Student: What surface of the target does this antibody Fv cover?

Tutor: A mostly helical face of a helix-turn-helix transcriptional regulator from Erysipelotrichaceae, rich in charged and polar side chains, with a few hydrophobic ones alongside. Every structure and outcome here is computed, and none comes from measurement.

Student: The target sequence is: MTQQKGGYMKVDVDKLNEEIQKKEWSINELAKHSGVDKSTISRLLNGRSCSVATAQSLVSALGISSKKAGSIFFGN

The starting Fv, numbered sequentially along each chain, is: VH: QVQLVQSGAEVKKPGASVKVSCKAFGYTFTDYYMHWVRQAPGQGLEWVGWIDPDENLARYAQKFQGRVTMTRDTSISTAYMELSRLRSDDTAVYYCARGEKGGSTDGGEYWGQGTMVTVSS VL: DIQMTQSPSSVSASVGDRVTIACQASQSIVRFLNWYQQRPGKAPQLLIYKATNLQSGVPSRFSGSGSGTDFTLTINSLQPEDFATYYCQQYMKLPYTFGGGTKLEIK

A model of the two together, with the target as the first chain:
């Protein structure tokens, strides 16, 4: 995961969805645990970028390592 | 060159268990998920579960939770599905199928030939 | 669980026809959808992944479209080898679920 604040991060949607599946969480549960709006999560799963803050919130909620986080959320 | 070869047909009585094997050839076994899907005679496809052979992590459809165990032996590139407390409506062909990790084709690119499990009283 | 509703359950068609098969999800699955072909006595074979992407080795007469809840498999210029049963499958959320299937029969 990059340390670039205020920037946009690209998302590997397949890997993100796999981590959600490993948690056995719904989108609602991910939103609740991460504090990220359901609409934002849906947008990411449709291939949109996200803020660094959003990526950090999702990484924290999903409990993913720094290495794995970098493969899911990445910058230019 | 990718091939999944399953163990042979099984005939079981209600209450017994069955363990089906799926041996992988032509690829690095731990780089991919292995899914299990069944099909009762004349019926559609039903997902049973999957295993990540690298992490040895399995997830099951809720209807099989408590009766199914998915395991693997990485030394012989083989996945296993064990279904216990069999009943007649478990009669089906059981397929293994390879799925890409982080890829677009999760659970469907390559299939085994199927293993018929018949449960009759 | 996400319900996948396939229609029609069967279709009768001639070689050269264009056939469309519909698949509806009970909630959004984004584009996490596969299409399979299954011939009698054989394992299913992947045709389309991620709703719209043609699997390697699959003829270009097959195409997939849709996102969200409504998806379509199209076979342009039907060939004799296309007479089989077709299934959609969602892989958005566990448990993965399949449509009920569409049997394509020769007229």
């Amino acid at each position: 995961m990059t340390q670039q604040k205020g920037g946009y991060m690209k998302v590997d949607v397949d890997k993100l969805n796999e981590e959600i599946q490993k948690k056995e969480w719904s989108i609602n549960e991910l939103a609740k645990h991460s504090g990220v709006d359901k609409s934002t999560i849906s947008r990411l799963l449709n291939g949109r970028s996200c803020s660094v803050a959003t990526a950090q919130s999702l990484v924290s909620a999903l409990g993913i390592s720094s290495k794995k986080a970098g493969s899911i959320f990445f910058g230019n | 060159q990718v091939q999944l070869v399953q163990s042979g047909a099984e005939v079981k009585k209600p209450g017994a268990s069955v363990k089906v094997s799926c041996k992988a050839f032509g690829y690095t076994f731990t780089d991919y998920y292995m899914h299990w899907v069944r099909q009762a005679p004349g019926q559609g496809l039903e997902w049973v579960g999957w295993i990540d052979p690298d992490e040895n992590l399995a997830r099951y459809a809720q209807k099989f939770q408590g009766r199914v165990t998915m395991t693997r032996d990485t030394s012989i590139s083989t996945a296993y599905m064990e279904l216990s407390r069999l009943r007649s409506d478990d009669t089906a062909v059981y397929y293994c199928a390879r799925g890409e990790k982080g890829g677009s084709t999760d659970g469907g690119e390559y299939w085994g030939q199927g293993t018929m499990v018949t449960v009759s009283s | 669980d996400i319900q996948m509703t396939q229609s029609p359950s069967s279709v009768s068609a001639s070689v050269g026809d264009r056939v469309t098969i519909a698949c509806q999800a009970s909630q959004s699955i984004v584009r996490f959808l596969n299409w399979y072909q299954q011939r009698p006595g054989k394992a299913p074979q992947l045709l389309i992944y991620k709703a719209t992407n043609l699997q390697s080795g699959v003829p270009s007469r097959f195409s997939g479209s849709g996102s969200g809840t409504d998806f379509t498999l199209t076979i342009n210029s039907l060939q004799p080898e296309d007479f089989a049963t077709y299934y959609c499958q969602q892989y958005m959320k566990l448990p993965y679920t399949f449509g009920g299937g569409t049997k394509l029969e020769i007229k």

Each variant is built on, and compared with, the incumbent, the best design so far. What does heavy-chain G102I do?

Tutor: Predicted affinity is far lower. Gly102, in CDR-H3, hydrogen bonds through its backbone to target Glu18, whereas the isoleucine variant has no reliable pose. A branched side chain may crowd this close approach.

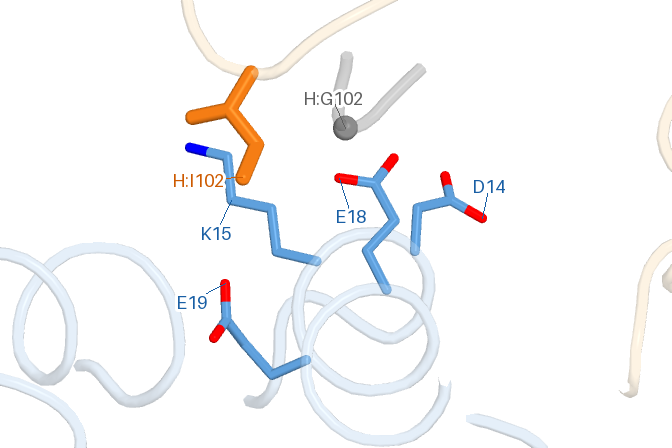
Heavy-chain G102I overlaid on the incumbent's pose, with the old residue gray, the new one orange, and target residues, including Asp14 and Glu18, blue. Throughout, dashed lines are the polar contacts of just the one model drawn; a bond that most other predictions lack is treated as absent in the text.

Student: And light-chain Y91D?

Tutor: It is predicted to destabilize the complex severely. Tyr91, in CDR-L3, makes a backbone hydrogen bond to target Gln21, and with aspartate the binding mode is uncertain. Perhaps the ring supports the loop that presents this backbone.

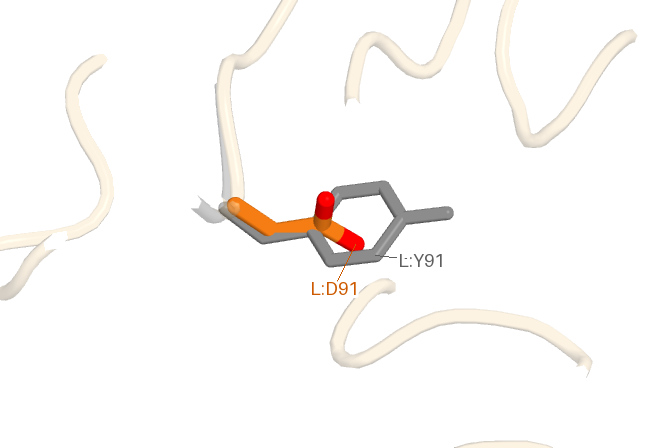
Light-chain Y91D overlaid on the incumbent's pose.

Student: What about light-chain K50H?

Tutor: Predicted affinity is much lower. Lys50, in CDR-L2, forms a salt bridge with target Asp14. The variant cannot be placed confidently, but histidine, shorter and mostly neutral, probably cannot sustain that pairing.

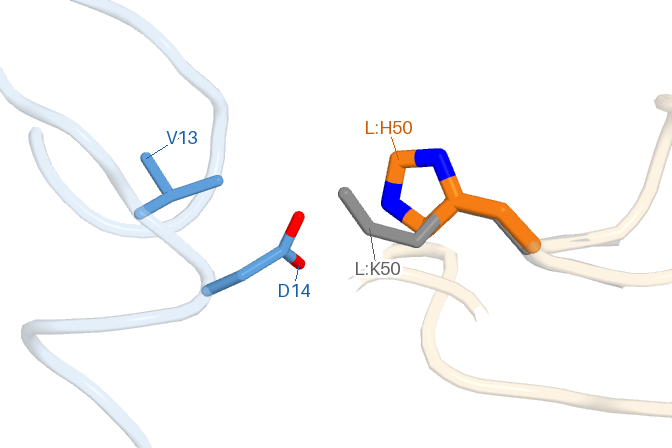
Light-chain K50H overlaid near target Val13 and Asp14.

Student: Suppose heavy-chain G103F comes with light-chain F32M.

Tutor: The pair is predicted to destabilize the complex greatly. Gly103, in CDR-H3, grazes target Asp14 and Glu18, while Phe32, in CDR-L1, rests against target Asn17. No dependable pose emerges, and either the added bulk or the lost ring could be responsible.

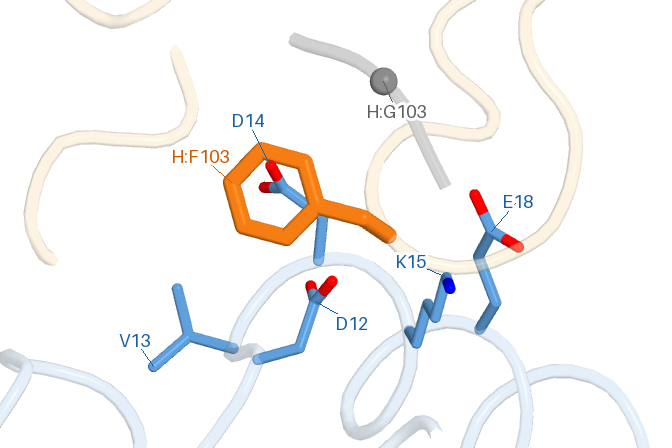
Heavy-chain G103F overlaid near target Asp14, Lys15 and Glu18.

Student: How does heavy-chain R59K fare?

Tutor: Predicted affinity is higher, and this becomes the incumbent. In CDR-H2, lysine keeps arginine's packing and salt bridge with target Glu24 but loses a hydrogen bond to the backbone of target Lys22. Positive charge suits that acidic neighbor, though the contacts do not explain the gain.

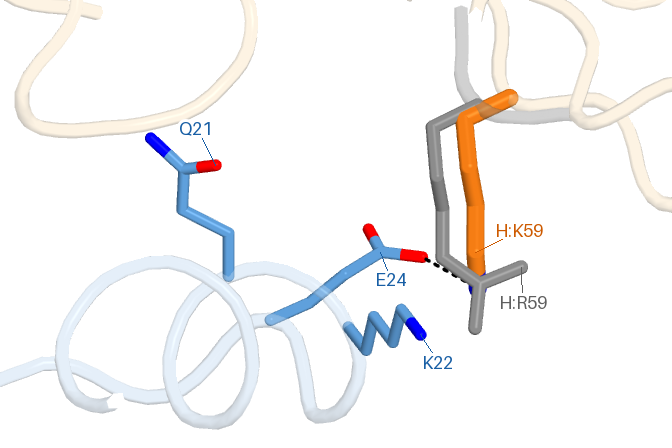
Heavy-chain R59K beside target Gln21, Lys22 and Glu24.

Student: What happens with light-chain V30L?

Tutor: Predicted affinity is far lower. Valine, in CDR-L1, lies against target Leu45 and Asn46. Leucine leaves the pose unresolved, so the cost of this modest change has no clear explanation.

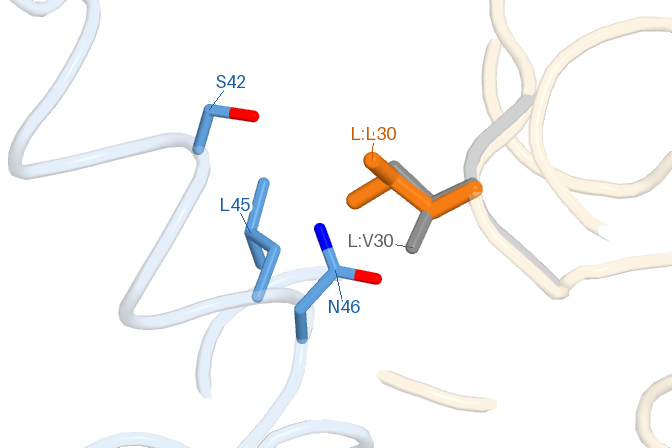
Light-chain V30L overlaid near target Ser42, Leu45 and Asn46.

Student: And light-chain F32R with light-chain Y96I?

Tutor: Together they are predicted to destabilize the complex sharply. Phe32 contacts target Asn17, and Tyr96, in CDR-L3, both touches and hydrogen bonds to target Gln21. Two rings vanish at once and the resulting pose is unreliable, so neither mutation can be singled out.

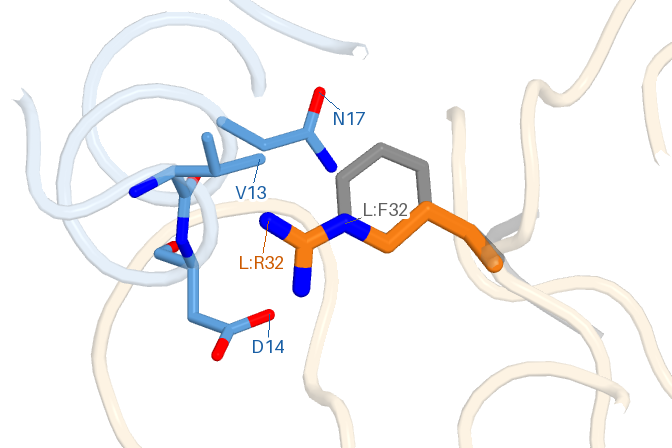
Light-chain F32R overlaid near target Val13, Asp14 and Asn17.

Student: What does heavy-chain G102S give?

Tutor: Lower predicted affinity, by a smaller margin than isoleucine. With the pose uncertain, so is the backbone bond to target Glu18. Both replacements suggest that this position needs glycine's small size or flexibility.

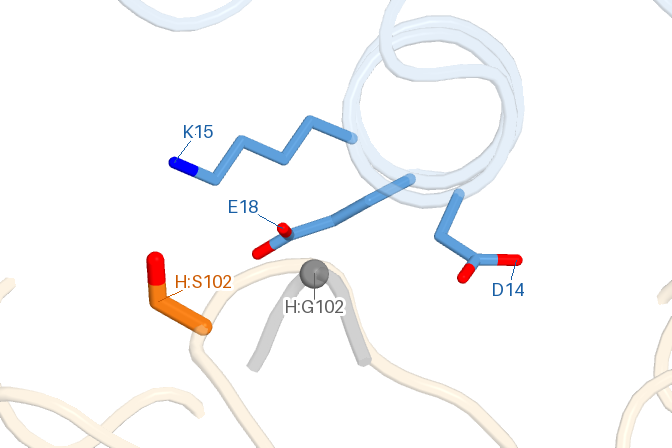
Heavy-chain G102S beside target Asp14, Lys15 and Glu18.

Student: How about light-chain K93S?

Tutor: It is predicted to stabilize the complex and is carried forward. In CDR-L3, lysine brushes target Gln21 and Ser26, and serine brushes only Gln21. Elsewhere, heavy-chain Lys59 gains a hydrogen bond to the backbone of target Lys22, so the benefit may be indirect.

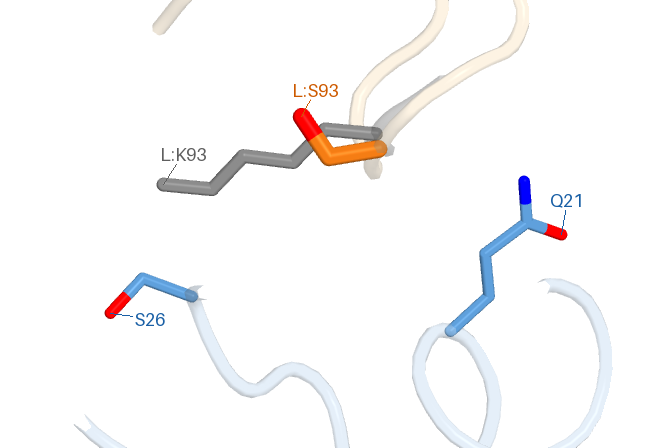
Light-chain K93S beside target Gln21 and Ser26.

Student: What of heavy-chain E100R plus heavy-chain D106P?

Tutor: Predicted affinity is about the same, so the incumbent stays. In CDR-H3, neither glutamate nor arginine at 100 holds a target contact, and proline drops Asp106's faint touch on target Gln21. Light-chain Lys50, Tyr91 and Leu94 add contacts with target Asp14, Asn17 and Glu24 respectively, without net benefit.

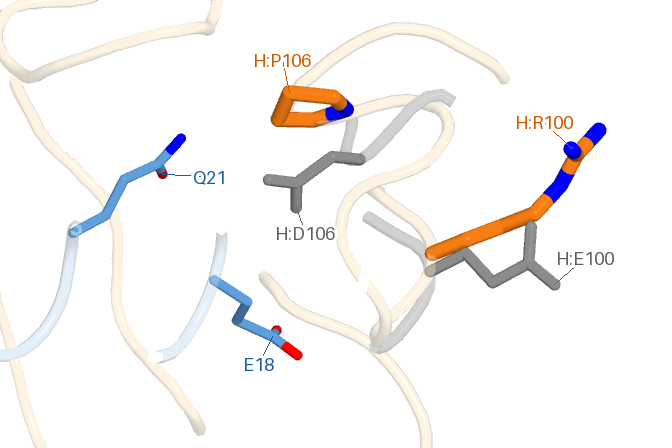
Heavy-chain E100R and D106P with target Glu18 and Gln21.

Student: And light-chain I29V with light-chain V30Y?

Tutor: Predicted affinity is higher, and both join the incumbent. Position 29 has no lasting target contact before or after. Tyr30 keeps valine's contacts with target Leu45 and Asn46 and adds packing and a hydrogen bond to target Ser42, while light-chain Phe32 now reaches target Val13. Given leucine's result, the polar-tipped ring plausibly matters more than size alone, though the two mutations are not separated.

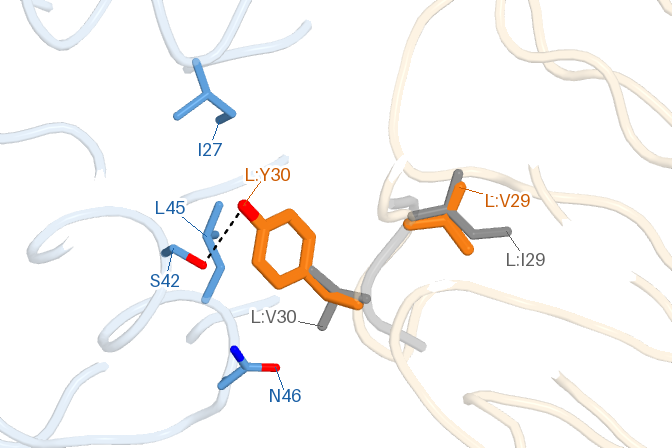
Light-chain I29V and V30Y with target Ser42, Leu45 and Asn46.

Student: What does light-chain F32V do?

Tutor: It is predicted to destabilize the complex substantially. Phenylalanine spans target Val13, Asp14 and Asn17, while valine, apparently too short, holds none of them. Heavy-chain Ser104 also loses its hydrogen bond to target Asp14, and light-chain Met92 shifts from target Ile27 to Leu45.

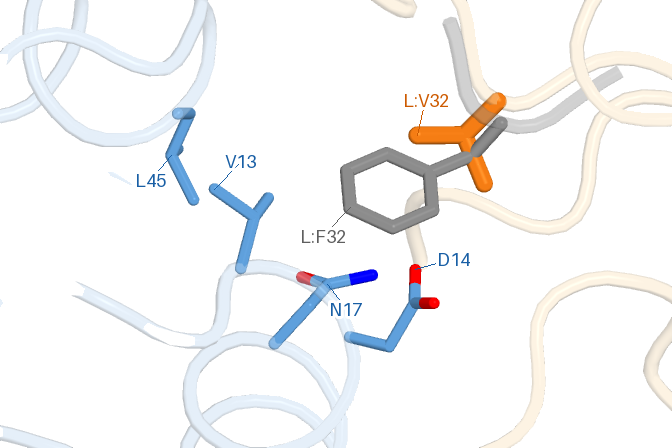
Light-chain F32V beside target Val13, Asp14 and Asn17.

Student: And heavy-chain S104H?

Tutor: Predicted affinity is essentially unchanged, and the incumbent keeps serine. Histidine gives up this CDR-H3 position's hydrogen bond to target Asp14, while heavy-chain Lys59 settles against target Lys22. That bond seems dispensable.

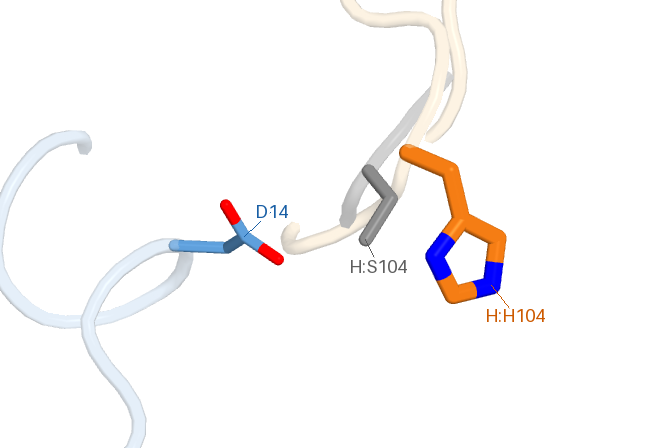
Heavy-chain S104H beside target Asp14.

Student: How does heavy-chain Y33A compare?

Tutor: Its predicted affinity is much lower. Tyr33, in CDR-H1, lies against target Glu18 and hydrogen bonds to it. The variant has no trustworthy pose, presumably because alanine offers neither ring nor hydroxyl.

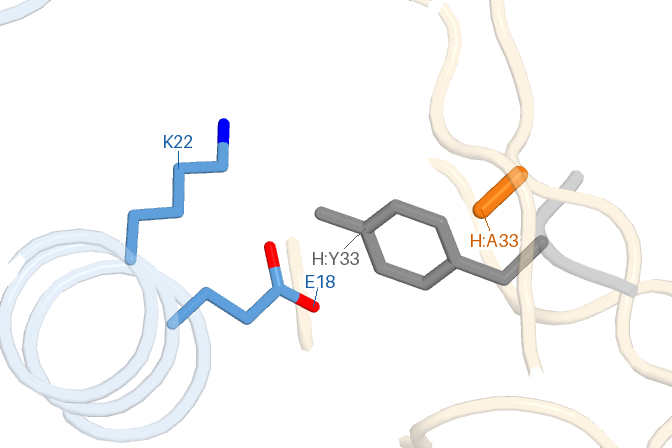
Heavy-chain Y33A beside target Glu18 and Lys22.

Student: What about heavy-chain E100H with light-chain M92L?

Tutor: They are predicted to stabilize the complex, making a new incumbent. His100 just reaches target Glu18, where glutamate has no steady contact. Leu92, in CDR-L3, keeps the backbone bonds to target Asn17 and Gln21 but loses methionine's contact with target Ile27. Heavy-chain Asp52 and Glu55 gain salt bridges to target Lys22, Glu55 gains another to target Lys68, and heavy-chain Ser104 releases target Asp14. Removing negative charge near target Glu18 may help, but the earlier variant containing E100R shows no gain, and neither mutation appears alone.

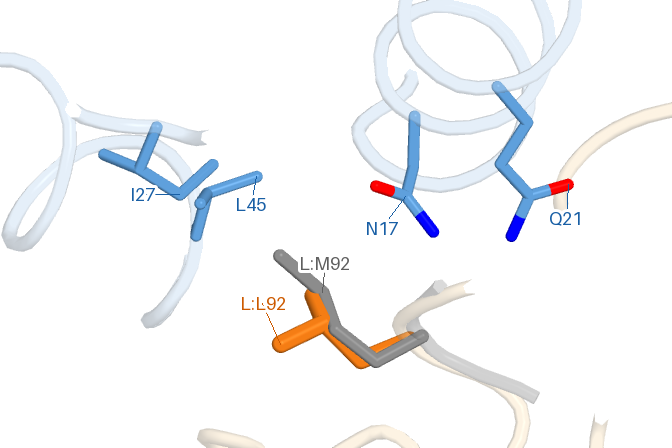
Light-chain M92L beside target Asn17, Gln21 and Ile27.

Student: And light-chain Y30W with light-chain Y91T?

Tutor: Predicted affinity is far lower. Tyr30 hydrogen bonds to target Ser42 and touches target Leu45, while the Tyr91 backbone bonds to target Asn17 and Gln21. The variant's pose is unclear; tryptophan may fit poorly, or threonine may disturb CDR-L3.

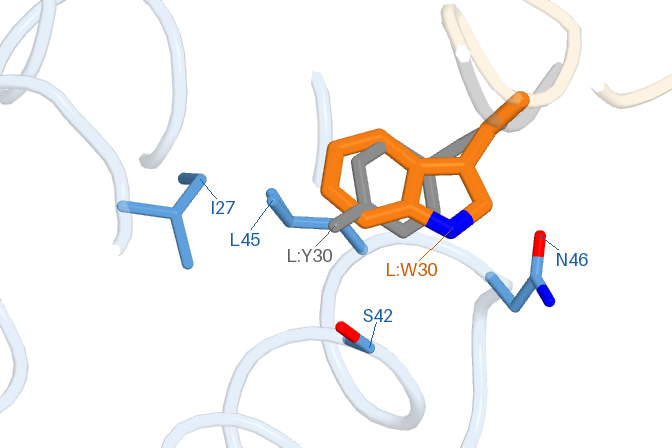
Light-chain Y30W beside target Ser42, Leu45 and Asn46.

Student: Suppose heavy-chain K101P accompanies light-chain Y30D.

Tutor: That is predicted to destabilize the complex heavily. Lys101 only skims target Glu18, but proline could bend CDR-H3, and aspartate removes the ring that meets target Ser42 and Leu45. Without a credible pose, both explanations stay open.

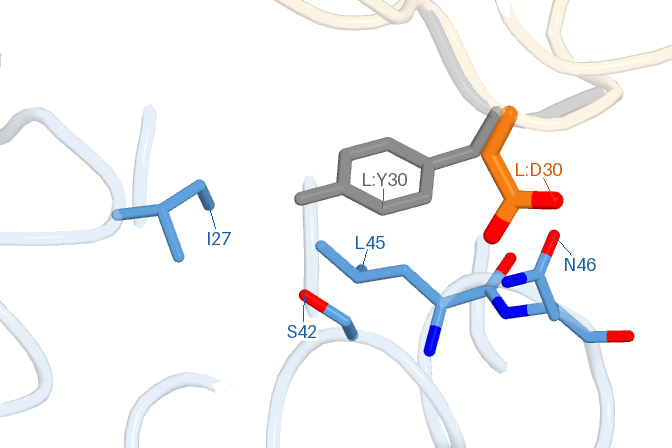
Light-chain Y30D overlaid near target Ser42, Leu45 and Asn46.

Student: What does light-chain L92V do?

Tutor: Predicted affinity is much lower. Valine keeps the backbone bond to target Gln21 but loses the one to target Asn17. Light-chain Tyr91 and Tyr96 also lose their hydrogen bonds to Gln21, and light-chain Leu94 trades Gln21 for target Glu24. Unlike methionine and leucine, valine branches right beside the backbone, which may distort the loop.

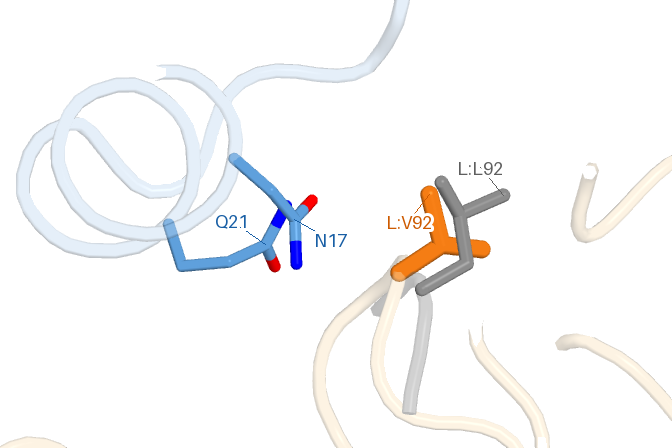
Light-chain L92V beside target Asn17 and Gln21.

Student: Which design ranks highest overall?

Tutor: The one with heavy-chain R59K and E100H and light-chain I29V, V30Y, M92L and K93S. Its predicted affinity is far higher than the starting design's, and its interface is modelled with confidence.

Its sequence is: VH: QVQLVQSGAEVKKPGASVKVSCKAFGYTFTDYYMHWVRQAPGQGLEWVGWIDPDENLAKYAQKFQGRVTMTRDTSISTAYMELSRLRSDDTAVYYCARGHKGGSTDGGEYWGQGTMVTVSS VL: DIQMTQSPSSVSASVGDRVTIACQASQSVYRFLNWYQQRPGKAPQLLIYKATNLQSGVPSRFSGSGSGTDFTLTINSLQPEDFATYYCQQYLSLPYTFGGGTKLEIK

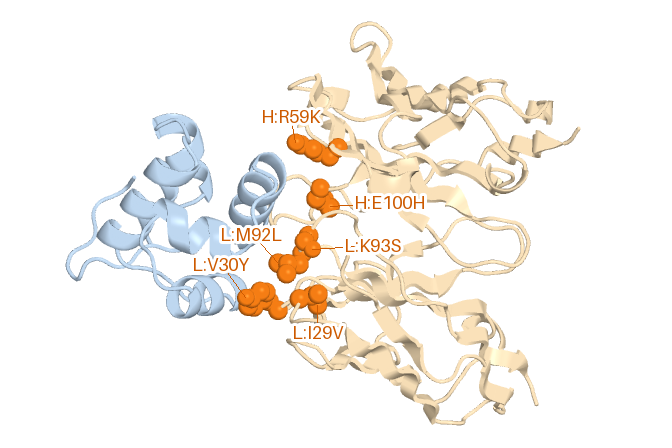
The whole complex, with the target pale blue, the binder pale orange, and side chains that differ from the start as orange spheres.

Student: So what does this target want from a binder?

Tutor: The predictions favor hydrogen bonds to target Asn17, Glu18 and Gln21, many from the binder's backbone. For Glu18, that means tyrosine at heavy-chain 33 and glycine at 102. For Asn17 and Gln21, it means tyrosines at light-chain 91 and 96, with leucine or methionine at 92. Light-chain Phe32 and Tyr30 supply rings that together cover target Val13, Ser42 and Leu45.

They also favor complementary charges: light-chain Lys50 opposite target Asp14, heavy-chain Lys59 opposite target Glu24, and heavy-chain Asp52 and Glu55 around target Lys22, against which heavy-chain Trp50 and Leu57 rest.

They disfavor adding a side chain at heavy-chain 102, stripping away interface rings, weakening the charge at light-chain 50, and even such mild-looking swaps as leucine at light-chain 30 or valine at 92.